User: Which surface does this minibinder cover on its target, a bacterial DUF4258 domain-containing protein?

Target: MNIIIIEHARERMRERGVAEEEVLSVLEAGEPQEAEGRRSKEATFEFLGEWQGRRYPQKKVRVIYIEEAGSTVVITVYAFYGRWETK

Starting binder: SAKEIFEALKEALANGDEERIREILKNLSKEQLFEIADEVIEFFAEEGAEEVLAAAKNGFAQLQADDDFTHSDFLHTLKDLYEQYEAYLNQ

A model of the two together, with the target as the first chain:
């Protein structure tokens, strides 16, 4: 699998605290959802840090991508910090 | 109205009815979507769900900063926030 992360997506990764290894991990797992000519996958990660001065137990990364000529092209990412599990 | 739409979305989210959520959202403008986001924020504030409220503000700010977000991006934001809200209720 050939993965291309366009500059727009890299900018969003920096802004939203998303590491490249997280993007790759998301793309390896899960069922893709498809809408508006794009696909998405997401995964929840344990998070042992702070985001904008607040500690969160989890981070959910959602990767928006397309398939083109045998490559996976990452268009953008979203990051959600929060708690998706009860104590 | 945005409030009425939000009430319908809450029901669809509780039922896990993604098709219904997409149907509700599909004809809304981005301005209308952010009117709904304001209703969501107000709801979490009234519920005292401070952790989810912070998540909502951050999530909608990400969408607002992107000029190319889609209705599906908004849908997934709602689902993530609802899941966090369910976790809050189960504490």
């Amino acid at each position: 699998m050939n993965i291309i992360i366009i500059e727009h997506a890299r900018e969003r990764m920096r802004e939203r605290g998303v590491a490249e290894e997280e993007v790759l991990s998301v793309l390896e797992a899960g069922e893709p959802q498809e809408a508006e000519g794009r696909r998405s996958k997401e995964a929840t990660f344990e998070f042992l840090g702070e985001w904008q001065g607040r500690r969160y137990p989890q981070k959910k990364v959602r990767v928006i991508y397309i398939e083109e000529a045998g490559s996976t092209v990452v268009i953008t990412v979203y990051a959600f910090y929060g708690r998706w599990e009860t104590k | 109205s945005a409030k009425e739409i939000f009430e319908a979305l809450k029901e669809a989210l509780a039922n896990g009815d993604e098709e219904r959520i997409r149907e509700i959202l599909k004809n809304l403008s981005k301005e209308q979507l952010f009117e709904i986001a304001d209703e969501v924020i107000e709801f979490f504030a009234e519920e005292g769900a401070e952790e989810v409220l912070a998540a909502a503000k951050n999530g909608f700010a990400q969408l607002q900063a992107d000029d190319d977000f889609t209705h599906s991006d908004f849908l997934h934001t709602l689902k993530d926030l609802y899941e966090q809200y369910e976790a809050y209720l189960n504490q």

Model: It covers a face built mainly of strands, where the target's aromatic Tyr78 and Phe80 lie among positively charged residues, including Arg38, Lys60, Arg62 and, on a helix, Arg12 and Arg16. The binder meets it with helices 4 and 5 and the loop between them. All structures and outcomes here are computed predictions, not measurements.

User: Each trial is compared with the working design, the best so far. What does Ala54Val + Gly59Asn do?

Model: Predicted binding is about unchanged. Both helix 4 positions start with little contact. Val54 now rests against target Arg54 and Asn59 against target Phe80, but binder Asp73 and Thr77 lose their contacts with target Tyr78 and Phe80, respectively. Gains and losses may cancel, and the starting binder remains the working design.

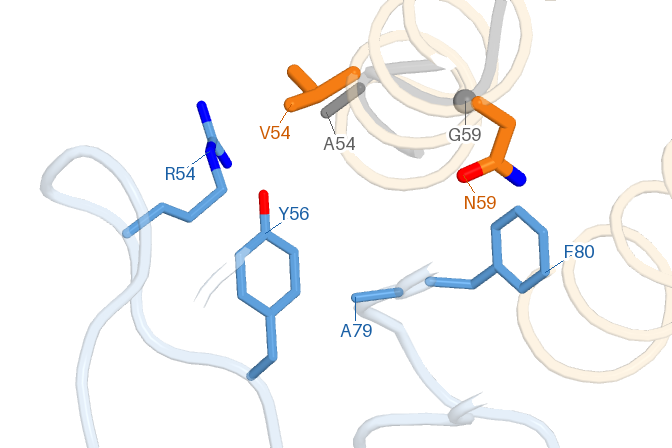
Ala54Val + Gly59Asn near target Arg54 and Phe80, with old side chains gray, new ones orange and target residues blue. In every panel, a dashed line is a polar contact in that particular model; only those that persist from model to model count as bonds in the text.

User: What about Gln84Tyr, in helix 5?

Model: It is predicted to strengthen binding greatly. Glutamine lies against target Gly82 and Trp84, whereas tyrosine meets Tyr56, Gly82 and Arg83. Its broad ring probably covers this partly aromatic patch better. Elsewhere, gains include a salt bridge from binder Asp68 to target Arg38. Tyr84 joins the working design.

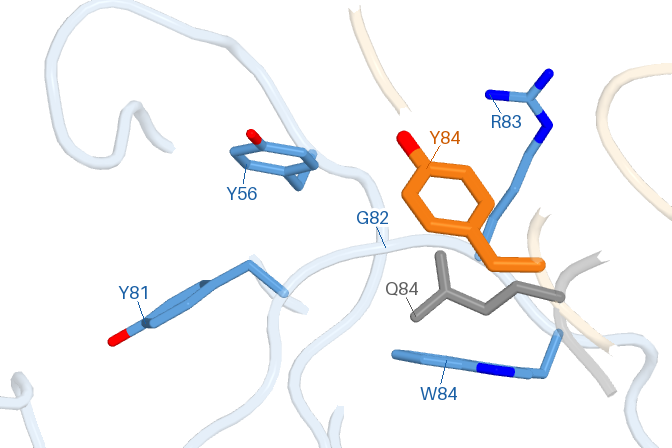
Gln84Tyr with target Tyr56, Gly82, Arg83 and Trp84.

User: And Leu63Phe, in helix 4?

Model: This is a poorer predicted binder, so Leu63 stays. Phenylalanine keeps leucine's contact with target Tyr78 and adds Phe80, but losses elsewhere include the salt bridge between binder Asp66 and target Arg12. The bulkier ring may shift how the binder sits.

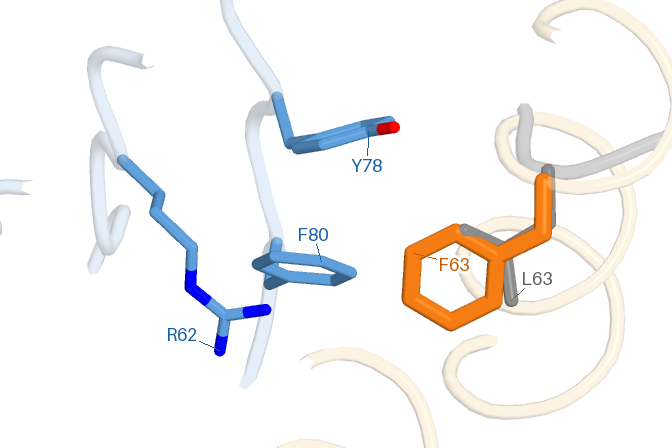
Leu63Phe beside target Tyr78 and Phe80.

User: How does Gly59Gln fare?

Model: It is expected to enhance affinity and is carried forward. Glycine hardly reaches target Phe80, while glutamine lies against that ring and hydrogen bonds to the target's Ala79 backbone. The shorter asparagine in the earlier pair lacks this bond, which suggests that reach matters.

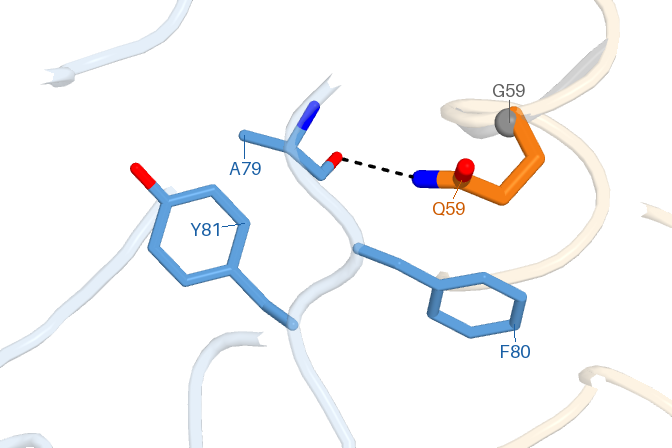
Gly59Gln with target Ala79, Phe80 and Tyr81.

User: What happens with Ala55Phe + Gln62Tyr, both in helix 4?

Model: The pair is predicted to destabilize the complex severely and is dropped. In the working design, Ala55 only grazes the target, while Gln62 sits against target Arg16 and Tyr78 and hydrogen bonds to the Ala79 backbone. The variant cannot be placed reliably, so its contacts are unknown. Crowding by either ring is possible.

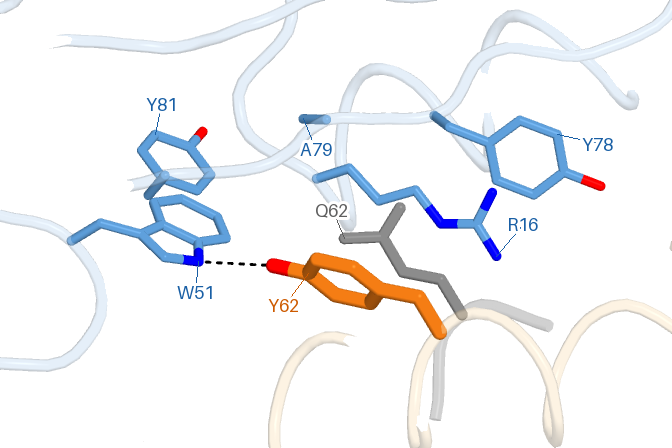
Gln62Tyr near target Arg16, Tyr78 and Ala79.

User: And Gln62Arg + His71Arg?

Model: Affinity is expected to fall sharply, and neither replacement is kept. Beforehand, His71 in helix 5 hydrogen bonds through its backbone to target Glu36, and Gln62 touches target Arg16. Added positive charge may suit this basic surface badly, but there is no trustworthy model of the new complex to show it.

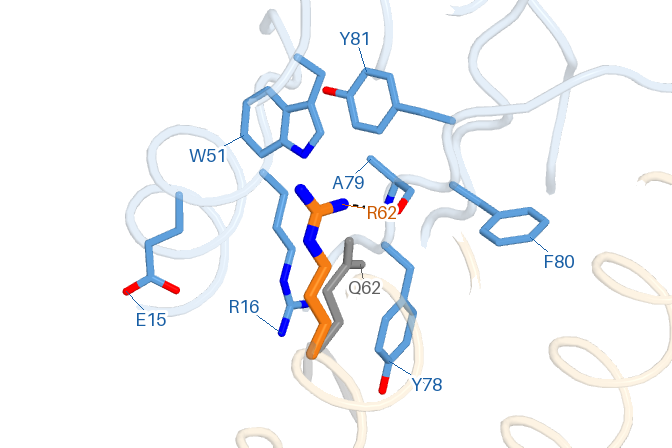
Gln62Arg with target Glu15, Arg16, Tyr78 and Ala79.

User: What does Asn58Asp + His76Tyr do?

Model: It gives a better predicted binder, and both enter the working design. In helix 4, Asp58 hydrogen bonds to target Trp51 and Gln52, which asparagine only skims. In helix 5, Tyr76 gives up histidine's hydrogen bond to target Glu42 but lies against Gln33 as well as Arg62. Either the carboxylate's hydrogen bonding or the larger ring could be responsible.

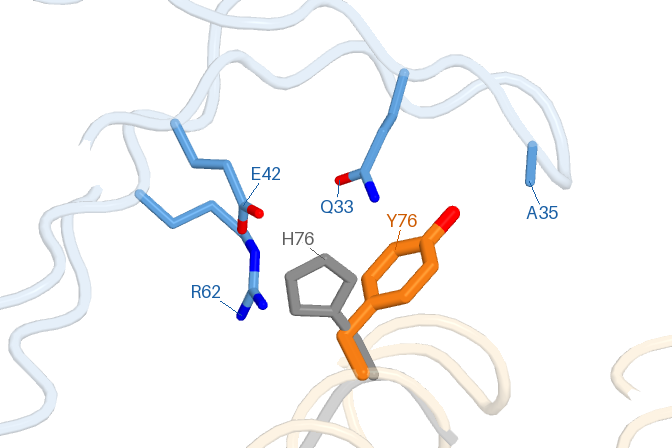
His76Tyr among target Gln33, Glu42 and Arg62.

User: How about Asp58Gln + Gln62Asn?

Model: This is predicted to weaken binding greatly and is set aside. Gln58 still bonds to target Gln52 but no longer to Trp51. Asn62 stays against target Arg16 and Tyr78 yet loses the bond to the Ala79 backbone, probably because it is shorter. Binder Asp66 also loses hydrogen bonds to target His8 and Thr76. The trial cannot apportion the cost.

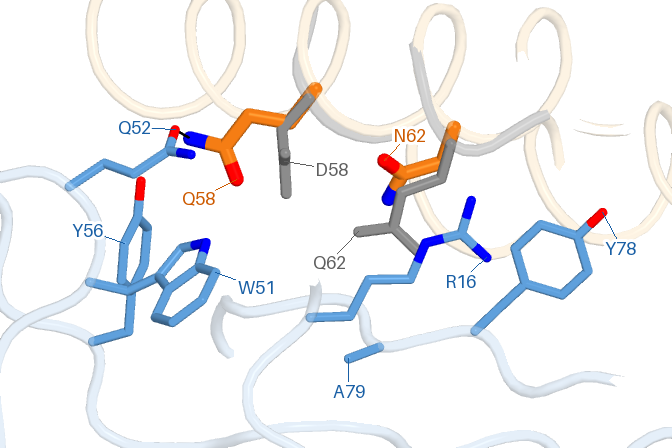
Asp58Gln + Gln62Asn with target Arg16, Trp51, Gln52 and Ala79.

User: And Gln62Asn + Ala65Ser?

Model: The pair is expected to reduce affinity, so the working design stands. Ser65, in helix 4, hydrogen bonds to target Arg16, which alanine scarcely reaches. Asn62, however, loses glutamine's contacts with target Ala79 and Tyr78, and the new bond apparently does not make up for the losses.

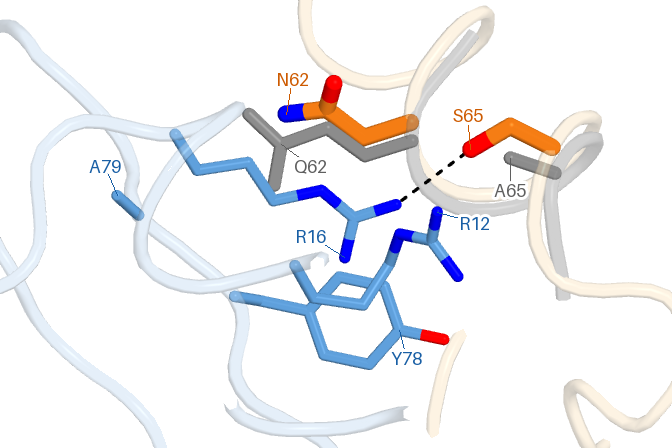
Gln62Asn + Ala65Ser near target Arg16, Tyr78 and Ala79.

User: What does Asp66Thr do in the connecting loop?

Model: It is predicted to destabilize the complex, and Asp66 is retained. Aspartate forms salt bridges with target Arg12 and Arg16 and hydrogen bonds with His8, Thr76 and Tyr78. Threonine manages only a hydrogen bond to Arg16. A neutral hydroxyl seems a poor substitute for a carboxylate beside these arginines.

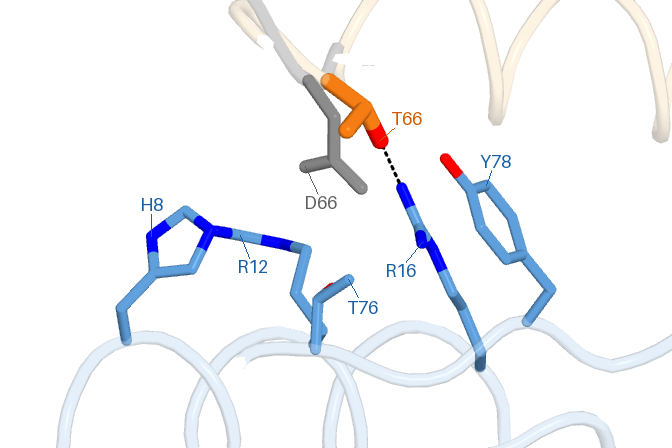
Asp66Thr among target His8, Arg12, Arg16, Thr76 and Tyr78.

User: What about Gln62Arg + Asp80Asn?

Model: This is a far poorer predicted binder and is not kept. Arg62 loses glutamine's hydrogen bonds and brings positive charge close to target Arg16. In helix 5, Asn80 trades aspartate's salt bridges with target Lys60 and Arg62 for a hydrogen bond to Lys60. Both replacements plausibly worsen the charge match, though their effects cannot be separated.

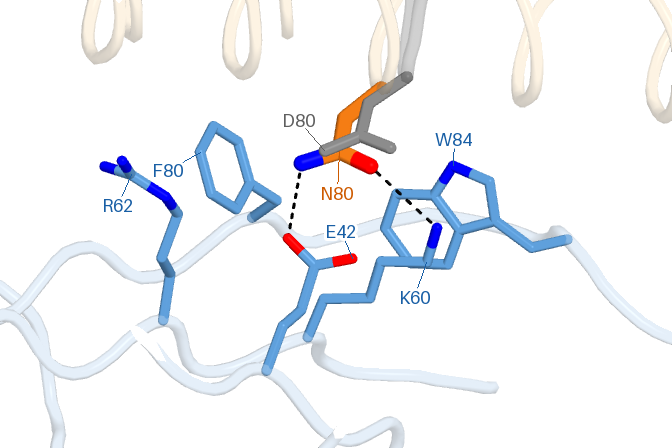
Asp80Asn with target Glu42, Lys60 and Arg62.

User: And Gln62His by itself?

Model: It is predicted to weaken binding, so Gln62 stays. Histidine preserves the contacts with target Arg16 but neither touches Tyr78 nor bonds to the Ala79 backbone. This lone replacement supports the inference that glutamine's length and amide both suit the site.

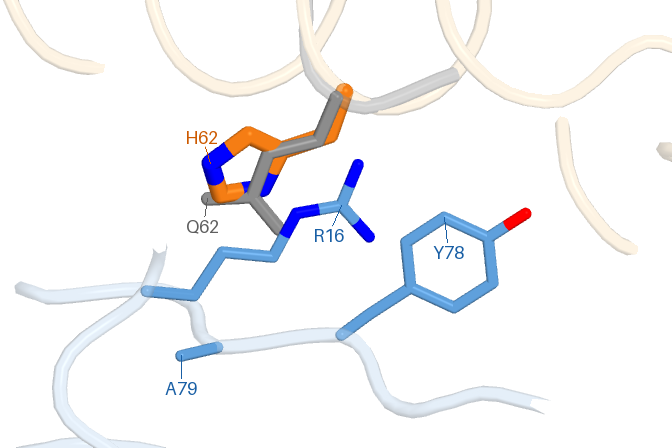
Gln62His beside target Arg16, Tyr78 and Ala79.

User: How does Glu51Gln + Thr70Arg fare?

Model: Expected affinity is much the same, and the working design is unchanged. In helix 4, Gln51 exchanges a salt bridge with target Arg83 for contacts with Arg54, Tyr56 and the Arg55 backbone. In the loop, Arg70 touches target Arg38 as threonine does and adds a bond to the Glu36 backbone, but puts like charges together. Binder Asp68 also lets go of target Arg38. These changes may balance.

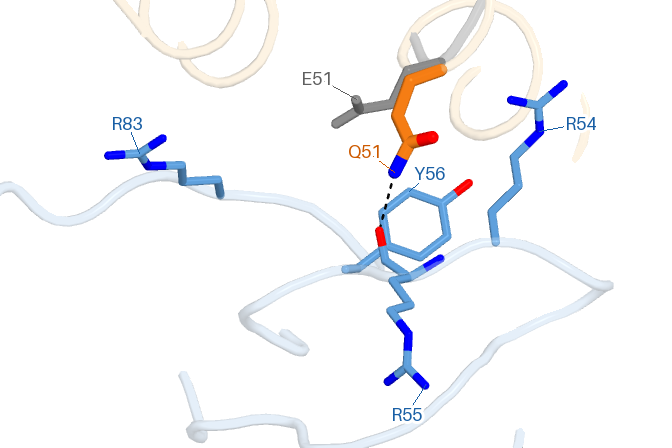
Glu51Gln with target Arg54, Arg55, Tyr56 and Arg83.

User: What happens with Ser72Lys, early in helix 5?

Model: It is expected to reduce affinity and is left out. Serine hydrogen bonds to target Glu36 through both backbone and side chain. Lysine loses those bonds and rests against target Glu34 without forming a salt bridge. A well-placed hydroxyl appears to matter more here than an opposite charge.

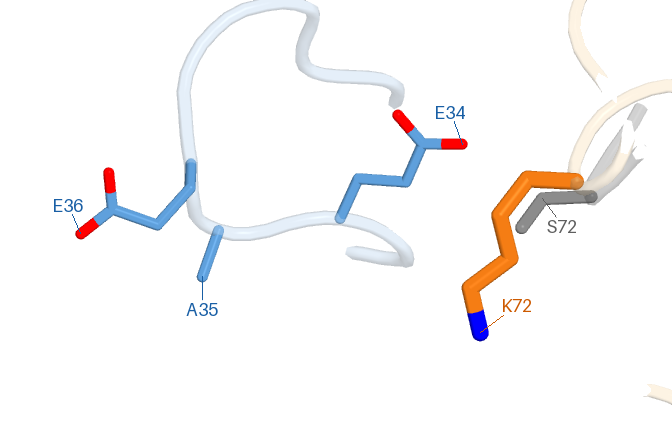
Ser72Lys near target Glu34, Ala35 and Glu36.

User: And Leu81Tyr, in the same helix?

Model: The complex is predicted to be strongly destabilized, so Leu81 remains. Tyrosine keeps leucine's contact with target Phe80, adds Trp84 and bonds to the target's Tyr81 backbone. These local gains do not explain the result. The ring may displace the binder, since binder Gln62, Asp66 and Asp68 all lose contacts.

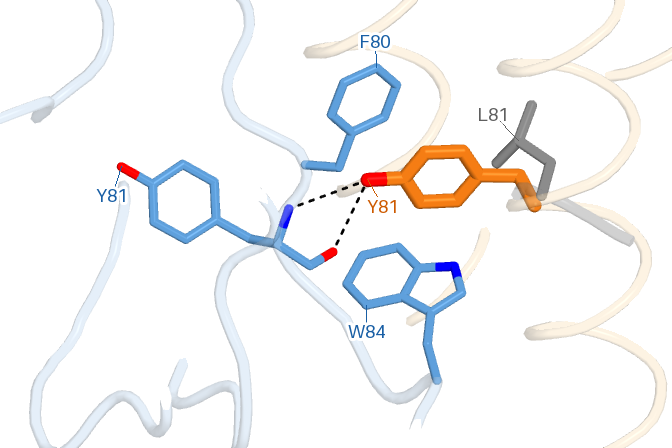
Leu81Tyr with target Phe80, Tyr81 and Trp84.

User: What does Phe69Gln do in the loop?

Model: It makes a poorer predicted binder, and Phe69 is kept. Both side chains only brush target Arg38 and Tyr78, so the contacts offer no explanation. Phenylalanine might help shape the binder's own loop.

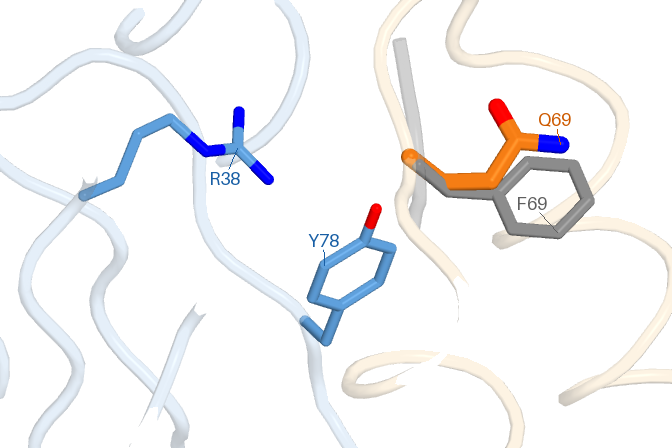
Phe69Gln beside target Arg38 and Tyr78.

User: Which design is best overall?

Model: The one carrying Asn58Asp + Gly59Gln + His76Tyr + Gln84Tyr, a far better predicted binder than the start, with a confidently modelled interface.

Final binder: SAKEIFEALKEALANGDEERIREILKNLSKEQLFEIADEVIEFFAEEGAEEVLAAAKDQFAQLQADDDFTHSDFLYTLKDLYEYYEAYLNQ

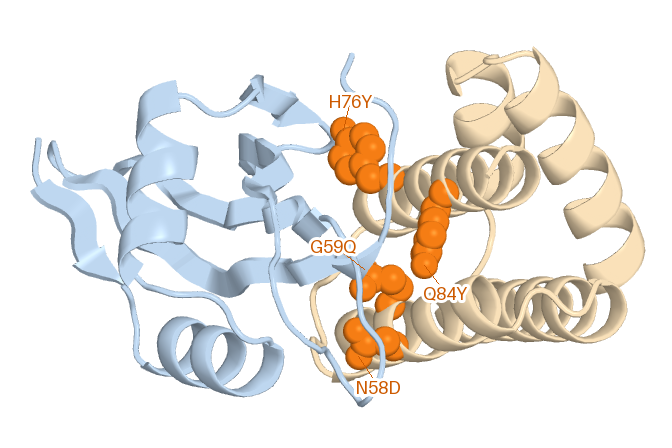
The whole final complex, with the target pale blue, the binder pale orange and side chains that differ from the start as orange spheres.

User: What does this target want from a binder?

Model: The predictions favor acidic side chains facing its basic ones: binder Asp66 at target Arg12 and Arg16 and, on less direct evidence, binder Asp68 and Asp73 at target Arg38 and binder Asp80 at target Lys60 and Arg62. They favor glutamines at binder positions 59 and 62, long enough to reach the target's Ala79 backbone, and a small hydroxyl at 72 for target Glu36.

Tyrosine at binder position 84 brings the largest predicted gain, while binder Asp58 and Tyr76 are supported only as a pair. Rings do not suit every site: the models prefer leucine at binder positions 63 and 81, against target Tyr78 and Phe80, although they favor keeping binder Phe69. They argue against replacing binder Gln62, neutralizing binder Asp66, or adding bulk that wins local contacts at the expense of the polar network around the binder's loop.